# Designing an antibody Fv against a BrnT family toxin

The target is a BrnT family toxin from Pseudomonadota: MDIEYDPAKDLANLAKHGLSLARAAELDVRAYIADDRFSEPRFRLYGYIDGEACCVAGTMRGETIRVISLRRAHAKEMRRYV

The starting heavy chain (HC) and light chain (LC), each numbered sequentially, are: VH: DVQLQESGPGLVKPSQSLSLTCSVTGYSISDTSSLNWIRQFPGNKLEWMGYISKSGYTRYNPSLKNRVSITRDTSKNQFFLKLNSVTAEDTARYYCTRAKSSSGYWGQGTLVTVSA VL: DIVMTQSQKFMSTSVGDRVSITCKASQNFGFFRAWYQQKPGQSPKLLIYSADKLATGVPDRFTGSGSGTDFTLTINNMKSEDLADYFCQQDIFNSQTFGAGTKLELK

Computed backbone of the complex, before any changes:
């Protein structure tokens, strides 16, 4: 599955979370949570990158996953969703 | 036209390493996302072995117990599979694939037999 | 680990039939689901991606459906060229898991 992202959002995500959006493809996914609050389908993916709990927020854009954000996940979220 | 073609020895002895090459034409592997190795056993079961991303990040199927490595050479437009410590259970048809959601590109596969 | 279960190993069918092949996933990964077709002597061919979208060049007699962990490939108006093995697949990022396959055979 290919990913894409806005370069400006990548820089913002790196500044805010210390993680490039490009690393979303490294996520070992353990849970998928649909988010129907938006006009376009959105979702969150919970899992691990290099043993660290992370959350990817994304949407489908045609044939690719458009990555919106990547952050470390809180232990409470992992217990709830994973 | 995008084409992937597997090559390598068709016969490997137990305890040795299996090495395969995927040669790609029709696009640059530095411009694509995930490139995968998938094998198909006698009886048709499919097993994903791992991938390499366009940035060079790799991930492997944990069931292979760290016996697998995937590398690439972007100057030759090739990527490679190495599987260590093979047994007869590694006898399969090995495919290289390009992950693209709507189009899915697979090589024709190469049969590898592990036999004494 | 994700397990993809195709409970029917073989299905007998006739030309013109409506055929449904089922798959159950051990976890719900939303629309990250695909179906592959494999004819004898050929590589697997992508039929359905993102749960219900037709891959390039696939006839519209193929449809993907389902929700949660249960999903189905349906072939409307079965043709002789559709005799093949069919595999369901979960395809999220960095992990791919395939079902064991279902072989369509003529009655």
């Amino acid at each position: 599955m290919d990913i894409e992202y806005d370069p400006a959002k990548d820089l913002a995500n790196l500044a805010k979370h210390g993680l490039s959006l490009a690393r979303a493809a490294e996520l070992d996914v353990r849970a998928y949570i649909a988010d129907d609050r938006f006009s376009e389908p959105r979702f969150r993916l919970y899992g691990y990158i290099d043993g660290e709990a992370c959350c990817v927020a994304g949407t489908m854009r045609g044939e690719t996953i458009r990555v919106i954000s990547l952050r470390r996940a809180h232990a409470k979220e992992m217990r709830r969703y994973v | 036209d995008v084409q992937l073609q597997e090559s390598g020895p068709g016969l490997v002895k137990p305890s040795q390493s299996l090495s395969l090459t995927c040669s790609v034409t029709g696009y640059s592997i530095s411009d694509t996302s995930s490139l995968n190795w998938i094998r198909q056993f006698p009886g048709n079961k499919l097993e994903w072995m791992g991938y390499i991303s366009k940035s060079g990040y790799t991930r492997y199927n944990p069931s292979l117990k760290n016996r697998v490595s995937i590398t690439r050479d972007t100057s030759k437009n090739q990527f490679f599979l190495k599987l260590n410590s093979v047994t007869a259970e590694d006898t399969a048809r090995y495919y290289c694939t390009r992950a693209k959601s709507s189009s899915g590109y697979w090589g024709q596969g190469t049969l590898v037999t592990v036999s004494a | 680990d994700i397990v993809m279960t195709q409970s029917q190993k073989f299905m007998s069918t006739s030309v013109g039939d409506r055929v449904s092949i089922t798959c159950k996933a051990s976890q719900n990964f939303g629309f990250f689901r695909a179906w592959y077709q494999q004819k004898p002597g050929q590589s697997p061919k992508l039929l359905i991606y993102s749960a219900d979208k037709l891959a390039t060049g696939v006839p519209d007699r193929f449809t993907g459906s389902g929700s949660g962990t249960d999903f189905t490939l349906t072939i409307n108006n079965m043709k002789s060229e559709d005799l093949a093995d069919y595999f369901c697949q979960q395809d999220i990022f960095n992990s791919q898991t395939f079902g064991a396959g279902t072989k369509l055979e003529l009655k």

All structures and outcomes here are computed predictions, untested by experiment.

## The HC loops and the LC aromatics

Q: How does the starting design respond to HC S34D, Y57F and S101G, one swap in each HC loop?

A: The mutant is computed to be favorable and becomes the baseline. HC D34 hydrogen-bonds to the backbone of target M1, whereas serine only grazed target D2. HC F57 rests against target E26 as tyrosine did, suggesting the hydroxyl is dispensable. HC G101 gives up a hydrogen bond to the target E63 backbone. No swap can be credited individually.

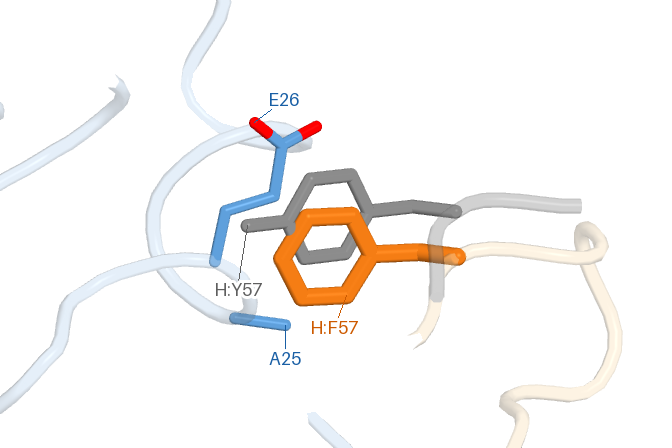
HC Y57F beside target A25 and E26, with the old side chain gray, the new one orange and target residues blue. The close-ups each come from a single predicted structure, whose polar contacts are dashed; only those that persist from model to model count as bonds in the text.

Q: What comes of LC F31L in CDR-L1 with F93V in CDR-L3?

A: The pair is computed to be unfavorable. LC L31 keeps target M60 but loses F43. The LC F93 ring covered target M1, I3, A24, V29, L45 and I65, while valine reaches just A25 and V29. Smaller side chains probably bury less of this hydrophobic surface.

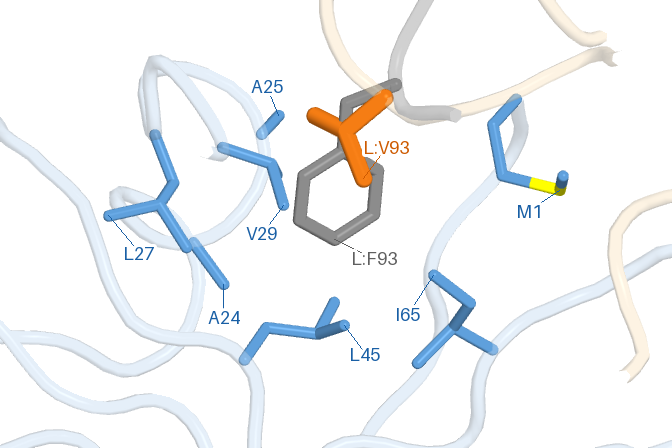
LC F93V with target M1, A24, A25, L27, V29, L45 and I65.

## CDR-H3 and CDR-L3

Q: What about HC A99N with LC N94S?

A: These swaps are computed to be favorable, and both are kept. HC position 99 makes no lasting target contact either way. LC N94 has none in the baseline, but serine hydrogen-bonds to target D28 and the V29 backbone. A short hydroxyl side chain suits a nearby carboxylate, making serine the likelier contributor, though it is not tested alone.

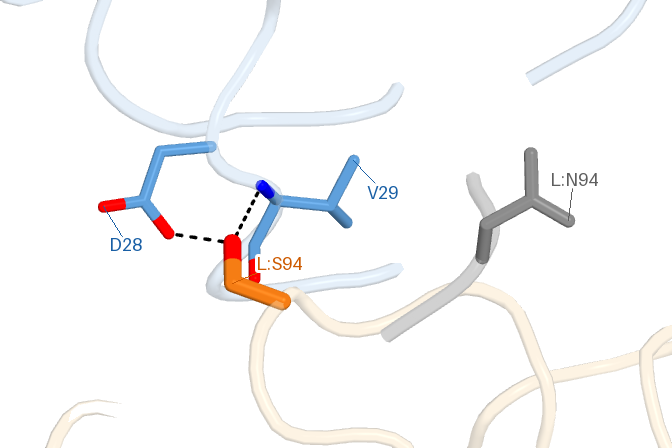
LC N94S near target D28 and V29, with the old binder laid onto the new pose.

Q: How do HC K100H and LC I92L fare?

A: Together they are computed to be unfavorable, so neither stays. HC H100 brushes target D2 and E63, much as lysine brushed E63, and LC L92 meets target V29 as isoleucine did. The contacts do not explain the decline.

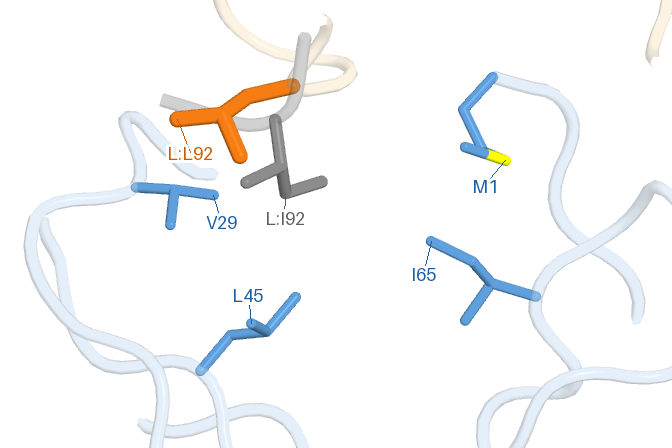
LC I92L among target M1, V29, L45 and I65.

## CDR-L1 and the CDR-2 regions

Q: What does LC F31P do by itself?

A: Proline is computed to be favorable and joins the baseline. Phenylalanine lay against target P41 and F43, whereas proline sits against Y32 and M60. Its compact nonpolar ring may fit this spot better, and its restricted backbone may steady CDR-L1.

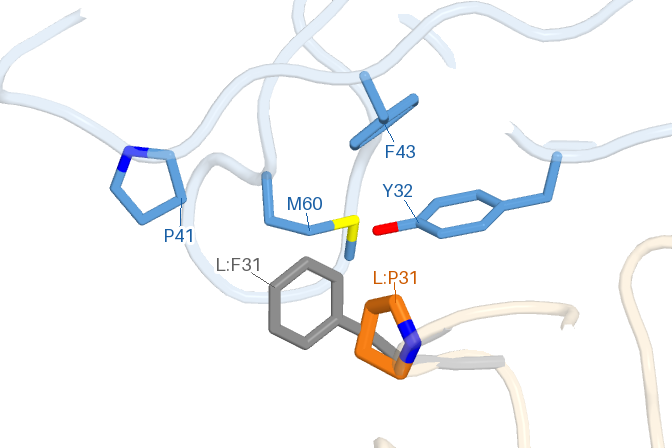
LC F31P with target Y32, P41, F43 and M60.

Q: What happens with HC R59S in CDR-H2 plus LC P31V?

A: This mutant is computed to be unfavorable and is dropped. HC R59 formed a salt bridge with target D28 and a hydrogen bond to the E26 backbone; serine, short and uncharged, makes neither. LC V31 retains target M60 but lets go of Y32. Either loss could matter.

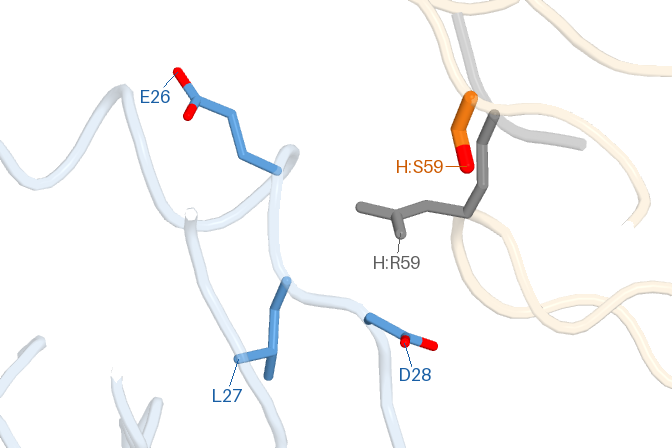
HC R59S opposite target E26, L27 and D28.

Q: And LC Y49T, in the framework just before CDR-L2?

A: The swap is computed to be neutral, and tyrosine stays. Its ring leaned on target E63, which threonine hardly reaches, and the HC S102 backbone also loses its hydrogen bond to E63. Neither contact appears essential.

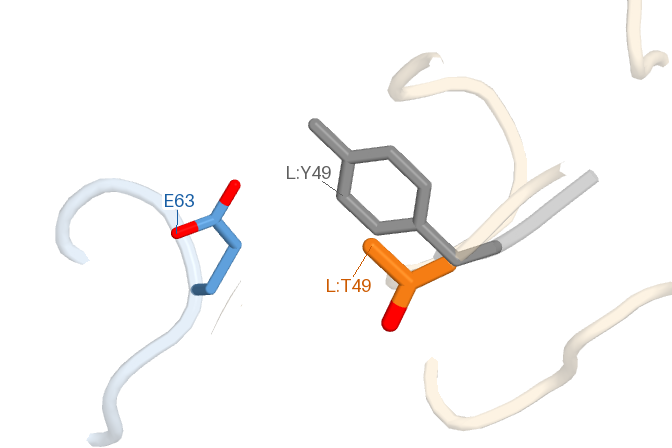
LC Y49T next to target E63.

## Around target E26 and D28

Q: Where does HC F57L with LC S94Q lead?

A: The combination is computed to be unfavorable and is set aside. HC L57 still touches target E26. LC Q94 loses serine's hydrogen bond to target D28 and only skims A25 through D28, while HC R59 no longer nestles against D28. Glutamine may be too long here, although leucine could share the cost.

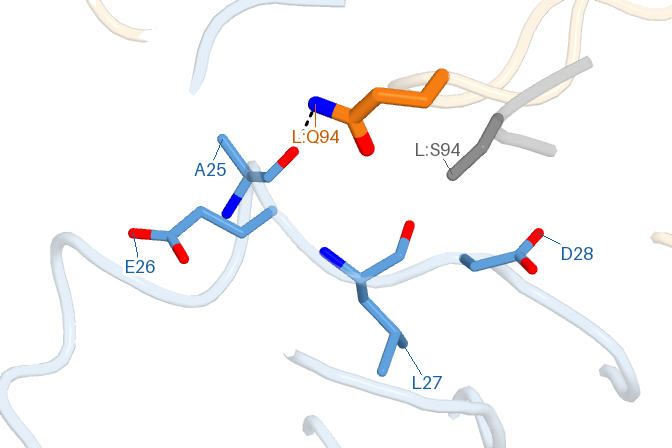
LC S94Q along target A25 to D28, with the old binder laid onto the new pose.

## Around target Y32, M60 and E63

Q: What follows from HC K100I and LC P31L?

A: They are computed to be strongly unfavorable, leaving the baseline intact. HC I100 grazes target D2 and E63, putting a hydrophobic group in place of a positive charge near acidic residues. LC L31 loosens proline's contact with target Y32 and M60, and LC N28 loses Y32 as well. Poorer charge matching and a disturbed CDR-L1 are both plausible causes.

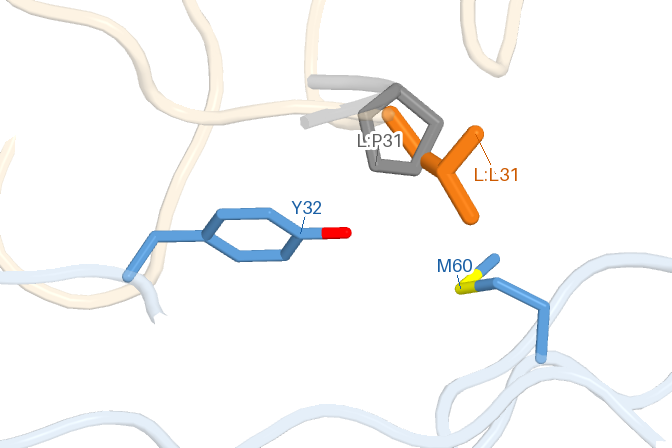
LC P31L facing target Y32 and M60.

Q: What is the effect of LC F32A alone?

A: Alanine is computed to be strongly unfavorable, so phenylalanine remains. The ring lay among target Y32, F43, M60 and I65, and a methyl group holds on to none of them. This single swap points to LC F32 as a hydrophobic anchor.

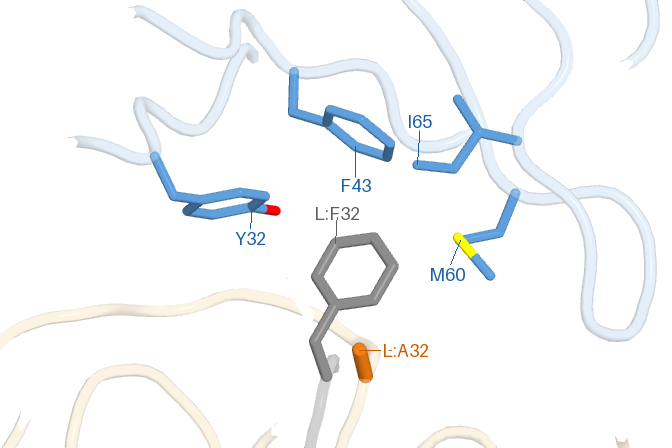
LC F32A amid target Y32, F43, M60 and I65.

Q: How about HC S102G with LC F29V?

A: The mutant is computed to be favorable and takes over as the baseline. HC G102 surrenders serine's hydrogen bonds to target E63, and LC V29 stays at the fringe of target Y32, like phenylalanine. Elsewhere, HC Y51, LC Q27 and LC S50 gain hydrogen bonds to the backbone of target M1, R30 and G62, respectively. Any benefit may be indirect, through how the loops settle.

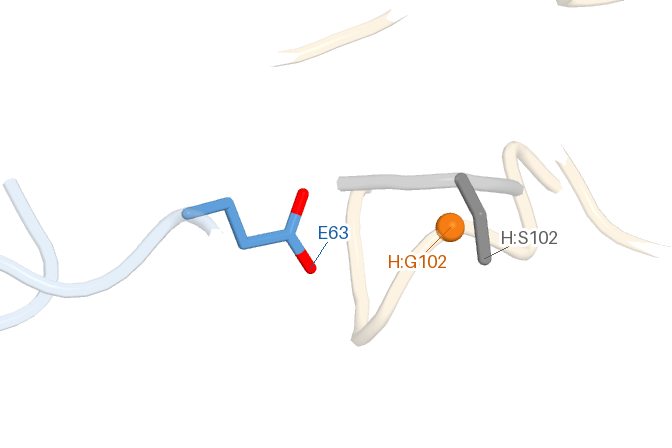
HC S102G beside target E63.

Q: What if LC F32M is combined with LC F93P?

A: That pairing is computed to be strongly unfavorable and is discarded. LC M32 keeps target Y32 and F43 but misses M60 and I65. LC F93, by now lying along target V29, R30 and A31, gives way to a proline that meets only M1. LC P31 also loses target M60, and LC I92 loses L45. Removing both aromatic rings seems to loosen the hydrophobic center of the interface.

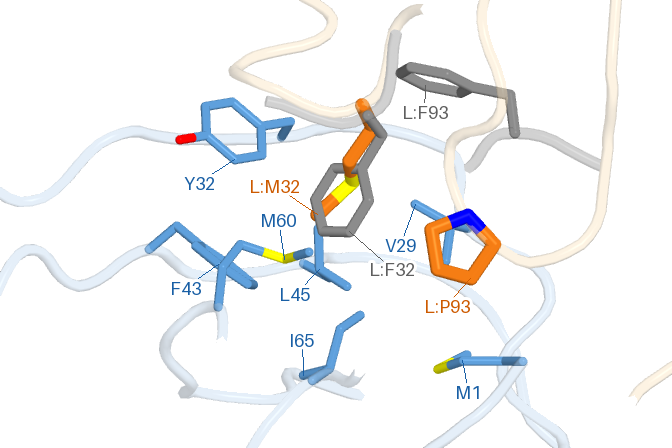
LC F32M and F93P with target M1, V29, Y32, F43, L45, M60 and I65.

## The rim near target E26, Y32 and D2

Q: How does HC F57L do alongside LC G30S?

A: The result is computed to be unfavorable, and the baseline stands. HC L57 preserves contact with target E26, LC S30 makes fuller contact with target Y32 than glycine did, and LC S50 loses its hydrogen bond to target G62. These changes offer no clear explanation. Both mutants containing HC L57 fare worse, but each carries another swap.

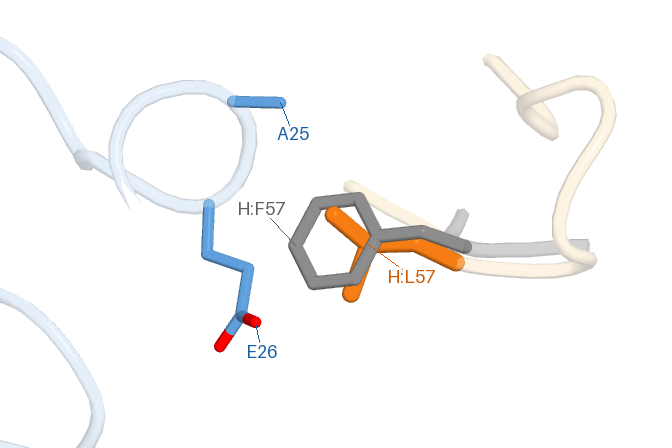
HC F57L beside target A25 and E26.

Q: What do HC T32G and S33G in CDR-H1 bring?

A: The glycines are computed to be neutral and are not adopted. HC position 32 stays clear of the target. HC S33 rested against target D2, and glycine hydrogen-bonds to it through the backbone instead, apparently an even trade.

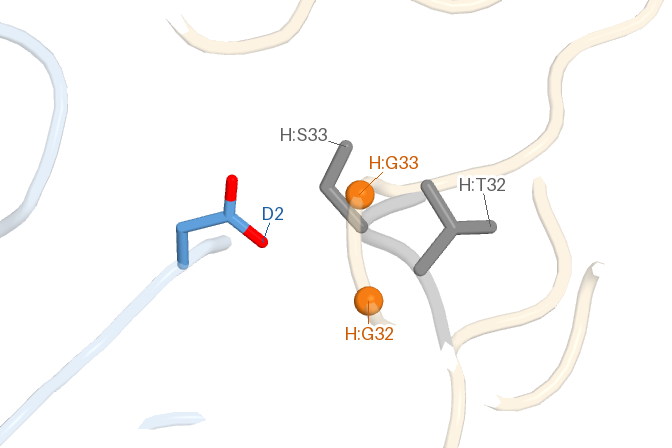
HC T32G and S33G near target D2.

Q: And HC S33G on its own?

A: It too is computed to be neutral, so serine stays. The same backbone hydrogen bond to target D2 appears, and HC T32G evidently made little difference. LC S50 again loses its bond to target G62, suggesting that this bond carries little weight.

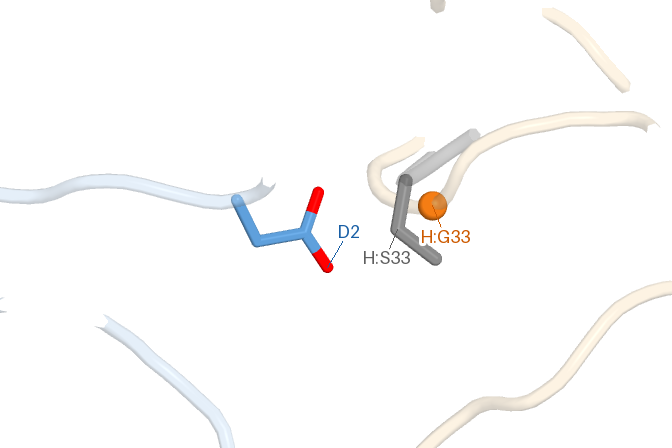
HC S33G next to target D2.

## Back to CDR-H3 and CDR-L3

Q: How do HC K100H and LC I92L fare on the current baseline?

A: This time they are computed to be neutral, and the baseline is unchanged. HC H100 loses the hydrogen bond that lysine's backbone now makes to target E63, while LC L92 keeps target V29 and L45 and adds Y32. These effects may cancel. The same pair was unfavorable earlier, so its effect seems to depend on the surrounding design.

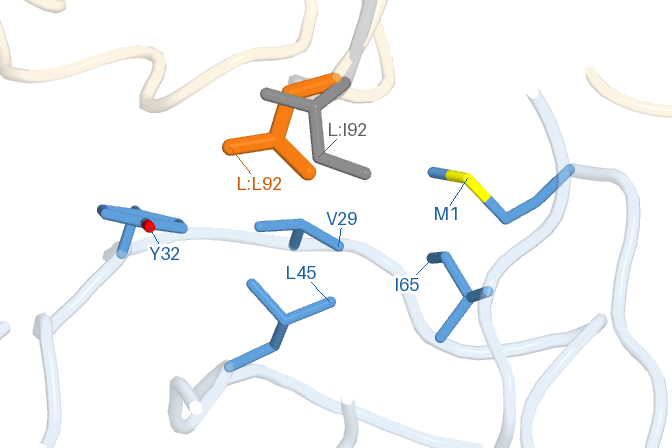
LC I92L among target M1, V29, Y32, L45 and I65.

## What the target wants

The best design carries HC S34D, Y57F, A99N, S101G and S102G with LC F29V, F31P and N94S. It is computed to be far more favorable than the start, with a confidently predicted interface.

Its sequence is: VH: DVQLQESGPGLVKPSQSLSLTCSVTGYSISDTSDLNWIRQFPGNKLEWMGYISKSGFTRYNPSLKNRVSITRDTSKNQFFLKLNSVTAEDTARYYCTRNKGGSGYWGQGTLVTVSA VL: DIVMTQSQKFMSTSVGDRVSITCKASQNVGPFRAWYQQKPGQSPKLLIYSADKLATGVPDRFTGSGSGTDFTLTINNMKSEDLADYFCQQDIFSSQTFGAGTKLELK

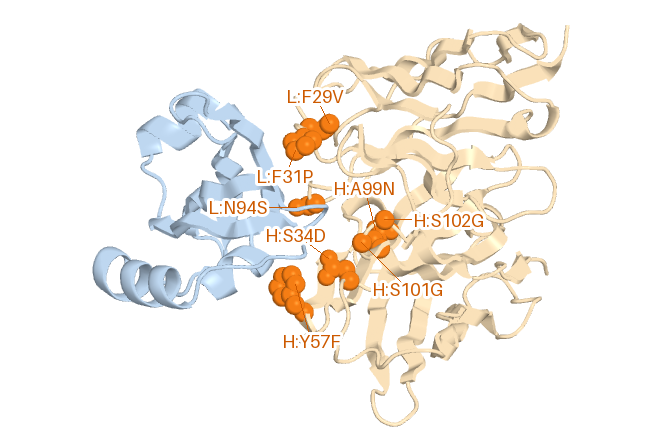
The whole final complex, with the target pale blue, the binder pale orange and side chains that differ from the start as orange spheres.

The predictions favor a hydrophobic center supplied by the LC. The clearest evidence from single swaps supports a large aromatic ring at LC 32, against target Y32, F43, M60 and I65, and a proline at LC 31, against Y32 and M60. Combined swaps also support phenylalanine at LC 93, along target V29 to A31.

At the acidic edge, the predictions favor a long, positive arginine at HC 59 and a small hydrogen-bonding serine at LC 94, both engaging target D28. Phenylalanine at HC 57 beside target E26 and aspartate at HC 34 beside target M1 accompany them, though none of these is tested alone. Near target E63, glycines serve at HC 101 and 102, while HC 33 and LC 49 tolerate the smaller residues tried.

The changes to avoid are shrinking LC F32 or F93 and, more tentatively, replacing LC P31 with valine or leucine, removing the HC R59 charge, lengthening LC S94, or placing leucine at HC 57 or isoleucine at HC 100.